# Designing a nanobody against a phage tail assembly protein

The target is a phage tail assembly protein, or possibly one domain of it: MPKHTLAKEFSFEDQKITEINLDLDSLTGRDISEVKRQWAAEGNFSPMPSTDVDFCAMLAAKASNLPIELIQALPAKEYTKIAQAVSNFLNA

The starting nanobody, numbered sequentially along its chain: EVQLVESGGGLVQAGGFLRLSCELRGSTFKFTGIAWFRQAPGKEREFVAGMRFKPKYAEFVKGRFTISRDNAKSTVYLQMSSLKPEDTAIYFCARILPYARRFRESNVDYWGRGTQVTVSS

Computed backbone of the complex, before any changes:
């Protein structure tokens, strides 16, 4: 759960990664609120953010301490898997 | 335990140069966004330059400052040249939240103590 192993080595800005560590248990209600505020400030809205793939990806950036730009550059299958892990955590 | 330690400030004549350093301690430096803000007496703190992967500069910089990073030393540098008296301020180093795209004060989670830059005419 806390570690997501990528199907292939991923390169971003001349840096390589093979895994993403999601520290989901460290997320607080304040973290969710702050991410939601930033997400909304960029013009986004969902009636249920905990199921929104893009919102959950921003929480994944927080939980992994990786930049949102890196998360968004992942192959689509990896992006949605990571977002789903966050969504599952929030709705469990 | 997360600390941002600024150094390199001082007094310099107009037209001179300084290099500010910001070392991140107690946290992973790789992929971390670091920005410089400054605050002159009686003014609000304003963005100067920031870097996560590519440099970004405030408009007033106009090519006079260069930001760079050294991952081995966990340090971000601000090379300032063609300094003007208007650049006189306390310069603060700041860590930017990973999910934030913009270098704004509201996107800072840790601040350094600041280093004074004074430019005499």
């Amino acid at each position: 759960m806390p570690k997501h192993t990528l199907a292939k080595e991923f390169s971003f800005e001349d840096q390589k990664i093979t895994e993403i560590n999601l520290d989901l248990d460290s997320l607080t209600g304040r973290d969710i609120s702050e991410v939601k505020r930033q997400w909304a400030a960029e013009g986004n809205f969902s009636p249920m953010p905990s199921t929104d793939v893009d919102f959950c990806a921003m929480l994944a950036a927080k939980a992994s301490n990786l930049p949102i730009e890196l998360i968004q550059a992942l192959p689509a299958k990896e992006y949605t898997k990571i977002a789903q892990a966050v969504s599952n955590f929030l709705n469990a | 335990e997360v600390q941002l330690v600024e150094s390199g400030g001082g007094l310099v004549q107009a037209g001179g140069f300084l290099r500010l350093s910001c070392e991140l301690r107690g946290s992973t430096f790789k992929f971390t966004g670091i920005a410089w803000f400054r605050q002159a007496p009686g003014k609000e703190r304003e963005f100067v330059a920031g870097m996560r992967f590519k440099p970004k500069y405030a408009e007033f910089v106009k090519g006079r400052f260069t930001i760079s990073r050294d991952n081995a030393k966990s340090t971000v540098y601000l090379q300032m040249s063609s300094l003007k008296p208007e650049d006189t301020a306390i310069y603060f180093c700041a860590r930017i939240l990973p999910y934030a795209r913009r270098f704004r004060e509201s996107n800072v989670d840790y601040w350094g103590r600041g280093t004074q830059v004074t430019v005499s005419s």

All structures and binding effects here come from computation rather than measurement.

## 1. F31D and F53Y

Binder F31, in CDR1, packs against target Q15, I17, L66, P67 and L70, while F53, in CDR2, rests on target F12, E13 and P67. What happens with F31D and F53Y together?

Prediction: The mutant binds more weakly than the starting design, which remains the reference. Y53 keeps the old contacts and adds target E69, but D31 makes only a hydrogen bond to target Q15. Trading a ring for a charge beside a greasy patch is the likelier cost.

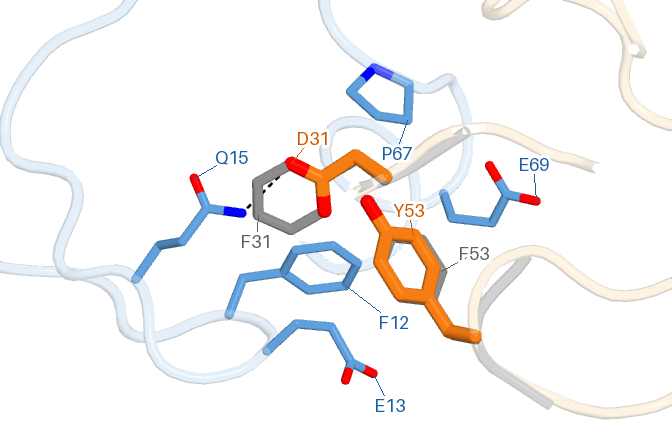
F31D and F53Y near target F12, E13, Q15, P67 and E69, with the old binder overlaid on the new pose (old side chains gray, new orange, target blue). Throughout, dashed lines are the polar contacts of just the one model drawn; some don't hold up in repeat predictions, and the text doesn't count them.

## 2. N107G

In CDR3, binder N107 only grazes target Q38. Does removing its side chain with N107G matter?

Prediction: Binding is tighter, and this mutant becomes the reference. G107 still hardly meets the target, but binder A100 now packs on target Q38 and S106 hydrogen-bonds to it. Binder R101 exchanges its hydrogen bond to target Q72 for a backbone bond to E42. Glycine may let the loop settle against this helix.

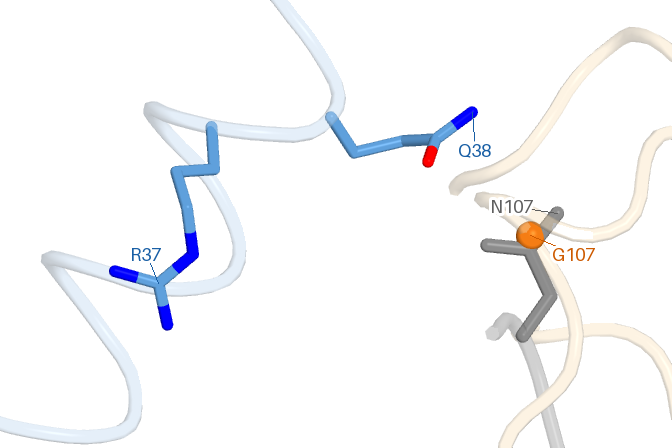
N107G beside target R37 and Q38.

## 3. F31I and Y99D

Binder F31 covers target Q15, L66, P67 and L70, and Y99, in CDR3, lies against V35, Q38, M58 and K62 on the target's helices. How do F31I and Y99D fare?

Prediction: They weaken binding, so neither is kept. I31 touches only target P67. D99 forms a salt bridge with target K62 and still meets M58, but leaves V35 and Q38. The new charge pair apparently cannot repay the packing lost with both rings.

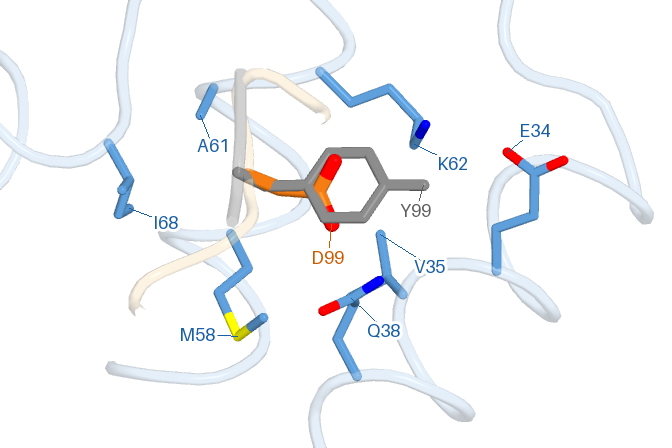
Y99D among target E34, V35, Q38, M58, A61, K62 and I68.

## 4. A100T and R104T

Binder A100 packs on target Q38, and R104 just brushes target A41. What do A100T and R104T do in CDR3?

Prediction: The mutant binds more tightly, and both mutations enter the reference. T100 keeps the packing and hydrogen-bonds to target Q38 and E42, while T104 stays peripheral. Binder R101 returns to target Q72, and R102 bonds to the backbone of target E42. Threonine's hydroxyl plausibly suits this polar surface, though the pair shares the credit.

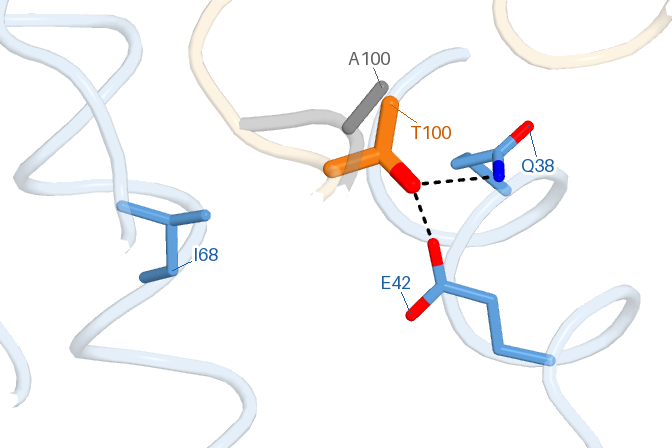
A100T with target Q38, E42 and I68.

## 5. T104I

Binder T104 makes only glancing contact with target Q38. Does the greasier side chain of T104I change anything?

Prediction: Binding is about the same, and the reference keeps T104. I104 is equally peripheral, so it probably has little surface to bury. A new backbone hydrogen bond from binder G107 to target Q38 brings no clear gain.

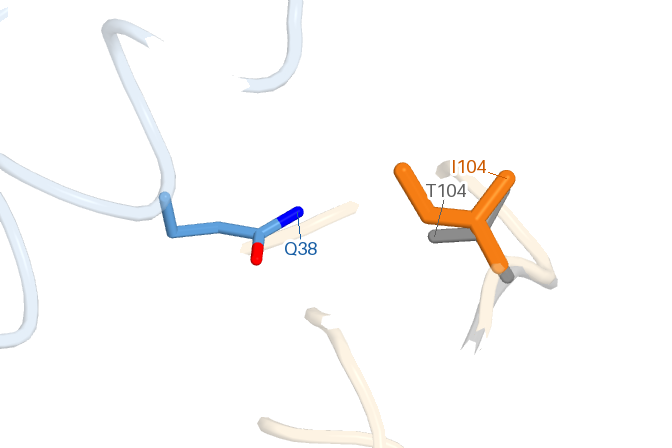
T104I near target Q38.

## 6. R101Y and S106R

Binder R101 lies along target I68 and E69 and hydrogen-bonds to Q72, while S106 hydrogen-bonds to target Q38. What follows from R101Y with S106R?

Prediction: Much weaker binding follows, and the reference stands. Y101 preserves the arginine's contacts, but removes a positive charge beside target E69. R106 presses against target R37, bringing like charges together, and binder R102 loses its bond to target E42. Either electrostatic change could contribute.

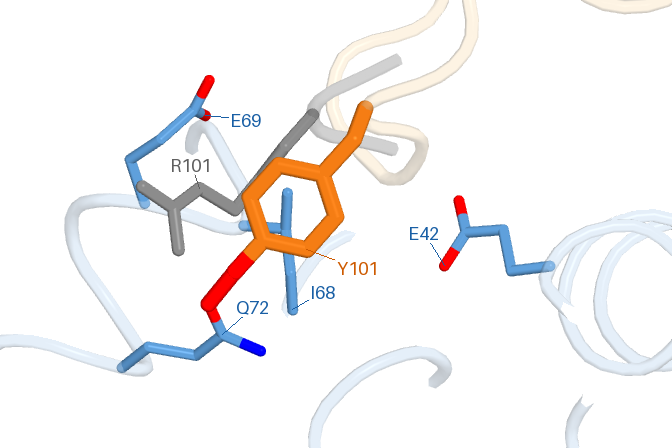
R101Y with target E42, I68, E69 and Q72.

## 7. T100G

Binder T100 packs on target Q38 and hydrogen-bonds to both Q38 and E42. What does T100G reveal about that side chain?

Prediction: This mutant binds far more weakly, so T100 stays. G100 merely skims target Q38, E42 and I68. Since this is the only mutation, it suggests that threonine's bonds and packing matter, although glycine may also loosen the loop.

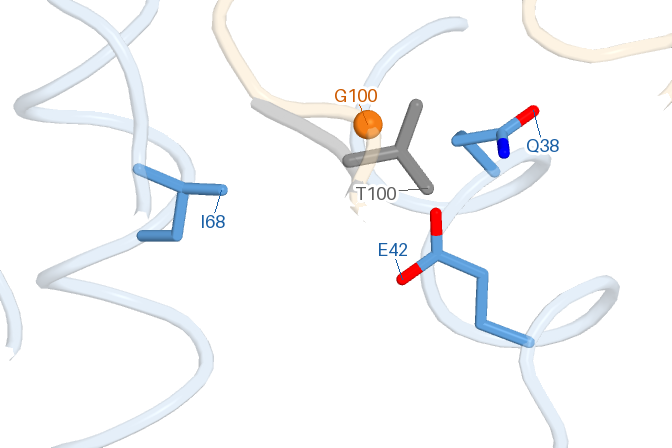
T100G near target Q38, E42 and I68.

## 8. G107H

Binder G107 sits at the edge of contact with target Q38. How does G107H, which adds a polar ring, compare?

Prediction: It binds much more weakly and is dropped. H107 does hydrogen-bond to target Q38, but binder T100 and R102 both lose their bonds to target E42. A side chain here may push the loop out of position, which would also fit glycine's advantage over asparagine.

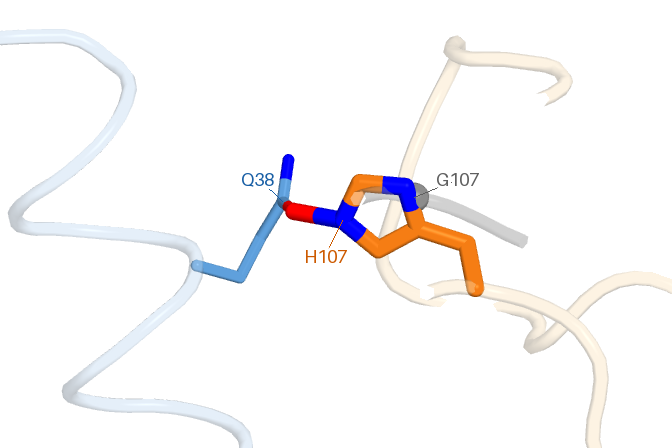
G107H beside target Q38.

## 9. R102G and G107N

Binder R102 packs on target E42 and hydrogen-bonds to its backbone, while G107 lightly touches target Q38. What comes of R102G with G107N?

Prediction: Binding is far weaker, leaving the reference unchanged. Neither new residue holds a steady target contact, and binder T100 loses its bond to target Q38. Undoing the helpful N107G probably accounts for part of this, and the lost grip on target E42 may add to it.

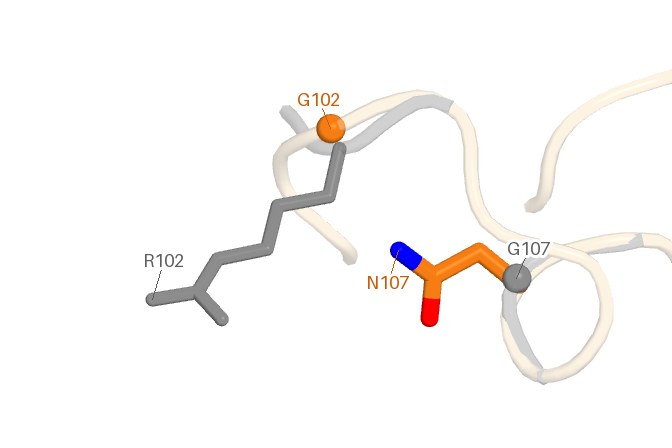
R102G and G107N, with the old binder overlaid on the new pose and no target residue close enough to draw.

## 10. R52N and P98Y

Binder R52, in CDR2, packs on target P67 and forms a salt bridge with E69. The backbone of binder P98 hydrogen-bonds to that of target I68. Where do R52N and P98Y take the design?

Prediction: The mutant binds much more weakly and is set aside. N52 makes only a hydrogen bond to target E69. Y98 keeps the backbone bond and spreads over target K62, N65, L66 and P67, yet binder T100, R102 and S106 all lose hydrogen bonds. Losing the salt bridge, proline's rigidity, or both may outweigh the added packing.

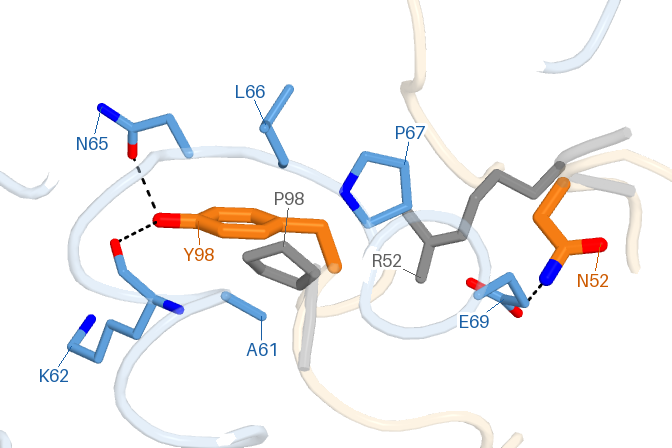
R52N and P98Y among target A61, K62, N65, L66, P67 and E69.

## 11. F53Y and T104N

Binder F53 packs against target F12, E13, P67 and E69, and T104 grazes target Q38. What is the effect of F53Y plus T104N?

Prediction: Binding weakens sharply, and the reference holds. Y53 gives up only target E69, and N104 remains marginal, so the contacts do not explain a loss this large. Both mutants carrying F53Y fare worse, but neither tests it alone.

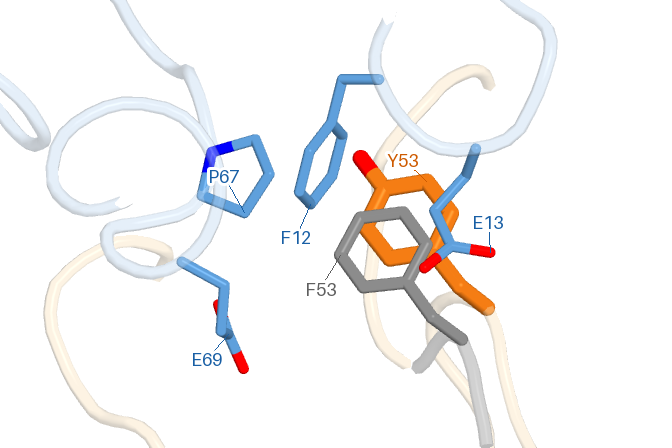
F53Y with target F12, E13, P67 and E69.

## 12. R102G and S106E

Binder R102 holds target E42, and S106 hydrogen-bonds to target Q38. How does the design respond to R102G with S106E?

Prediction: It binds far more weakly, so both mutations are discarded. G102 has no lasting target contact, E106 scarcely reaches target Q38, and binder T100 loses its bonds to target Q38 and E42. The loop's polar network seems to unravel, though either mutation could be responsible.

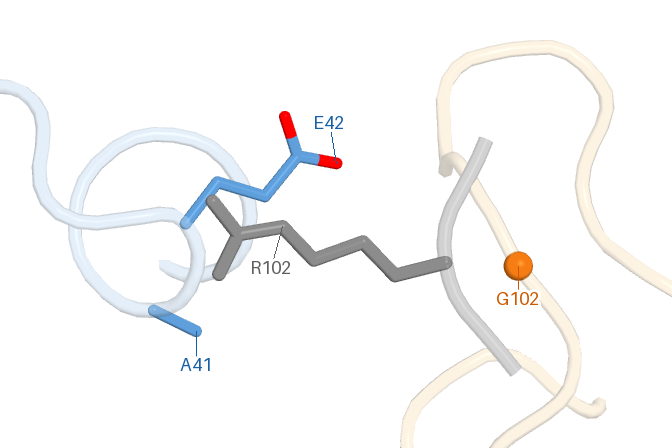
R102G near target A41 and E42.

## 13. F31I and S106D

Binder F31 rests on target Q15, L66 and P67, and S106 bonds to target Q38. What about F31I paired with S106D?

Prediction: Binding is essentially unchanged, and the reference is retained. I31 keeps target Q15 and P67, while D106 bonds to target Q38 through its backbone. Binder R102 moves its hydrogen bond from target E42 to Q38. Unless the mutations offset each other, isoleucine is tolerable, pointing to Y99D as the larger problem in mutant 3.

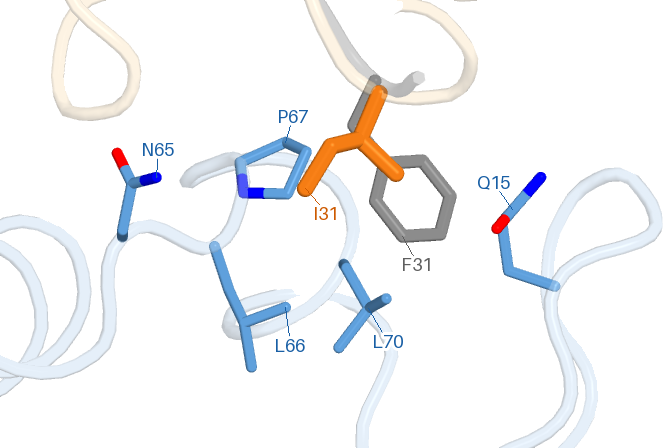
F31I among target Q15, N65, L66, P67 and L70.

## 14. L97A

Binder L97, in CDR3, has no steady contact with the target. Can shortening it with L97A make a difference?

Prediction: The mutant binds more tightly and takes over as the reference. A97 has no steady contact either, but binder F31 gains target F12, P98 gains target A61, and the G107 backbone bonds to target Q38. The benefit looks indirect, perhaps from giving the loops room to settle.

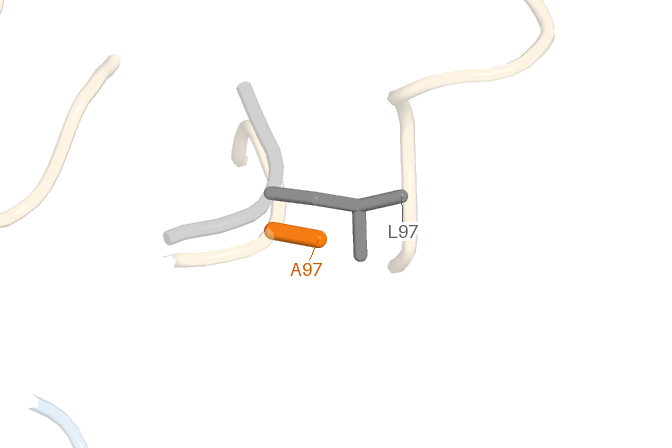
L97A, with no target residue close enough to draw.

## 15. T28I

Binder T28, in CDR1, just brushes target N65. What does T28I do?

Prediction: There is no appreciable change in binding, so T28 remains. I28 makes no lasting contact, and the rest of the interface is undisturbed. This position probably lies too far out to contribute much.

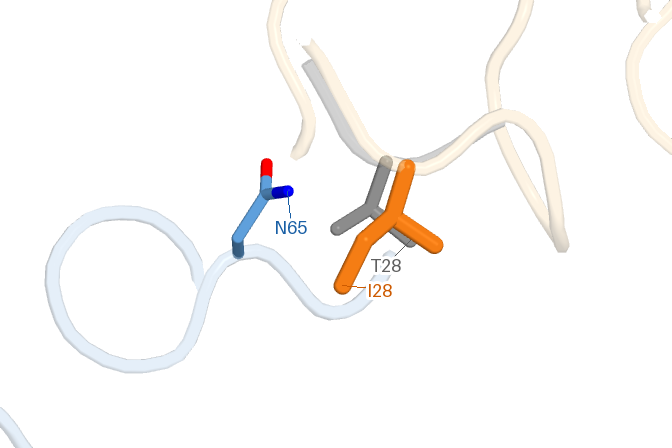
T28I near target N65.

## 16. K30L and F31W

Binder K30 packs on and hydrogen-bonds to target Q15, while F31 covers target F12, Q15, L66, P67 and L70. How do K30L and F31W compare?

Prediction: Together they tighten binding, and both join the reference. L30 hardly touches target Q15, but W31 keeps all of phenylalanine's partners and adds target E13. The broader ring plausibly covers this largely hydrophobic patch better, although its effect cannot be separated from that of K30L.

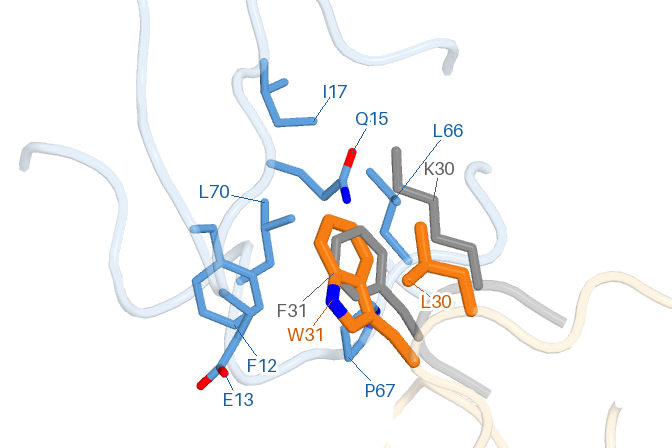
K30L and F31W with target F12, E13, Q15, I17, L66, P67 and L70.

## 17. R102Y

Binder R102 packs against target E42 and bonds to its backbone. What happens when R102Y puts a neutral ring there?

Prediction: The mutant binds about as tightly as the reference, which keeps R102. Y102 loses the hydrogen bond but still packs on target E42. Given how both R102G mutants fare, bulk may matter more here than charge.

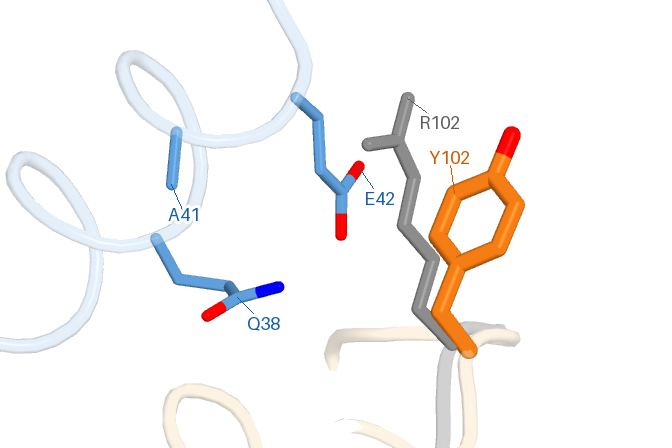
R102Y beside target Q38, A41 and E42.

## What this target wants from a binder

The best design carries K30L, F31W, L97A, A100T, R104T and N107G. Its modelled interface is confident, and it is predicted to bind far more tightly than the starting nanobody.

Its sequence: EVQLVESGGGLVQAGGFLRLSCELRGSTFLWTGIAWFRQAPGKEREFVAGMRFKPKYAEFVKGRFTISRDNAKSTVYLQMSSLKPEDTAIYFCARIAPYTRRFTESGVDYWGRGTQVTVSS

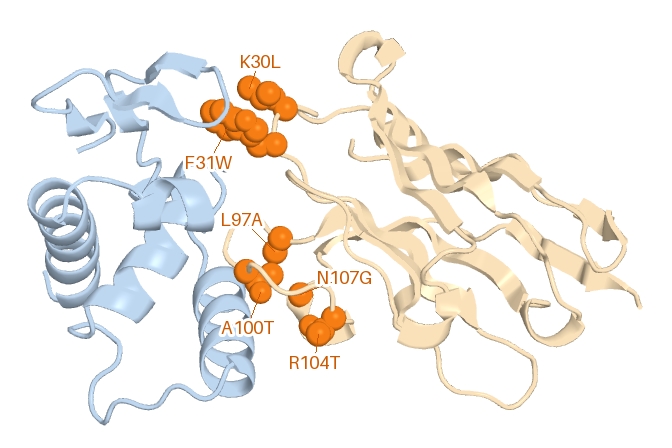
The final complex, with the target pale blue, the binder pale orange and side chains that differ from the start as orange spheres.

On the patch around target F12, L66, P67 and L70, the predictions favor hydrophobic binder residues, with W31 and F53 in the best design. Nearby, they favor retaining binder R52 and R101 beside target E69, P98 bonded to the target I68 backbone, and Y99 across target V35 and M58, although these positions are tested only in paired mutations.

Along the helix bearing target Q38 and E42, they favor binder T100 for its hydrogen bonds, a large residue such as arginine or tyrosine at 102, and a small polar one at 106. Small size also helps away from direct packing, with alanine at binder position 97 and glycine at 107.

The predictions argue against aspartate at binder positions 31 and 99, glycine at 100 or 102, a side chain such as histidine or asparagine at 107, and a positive charge facing target R37. They also disfavor new contacts that come at the expense of CDR3's existing hydrogen bonds.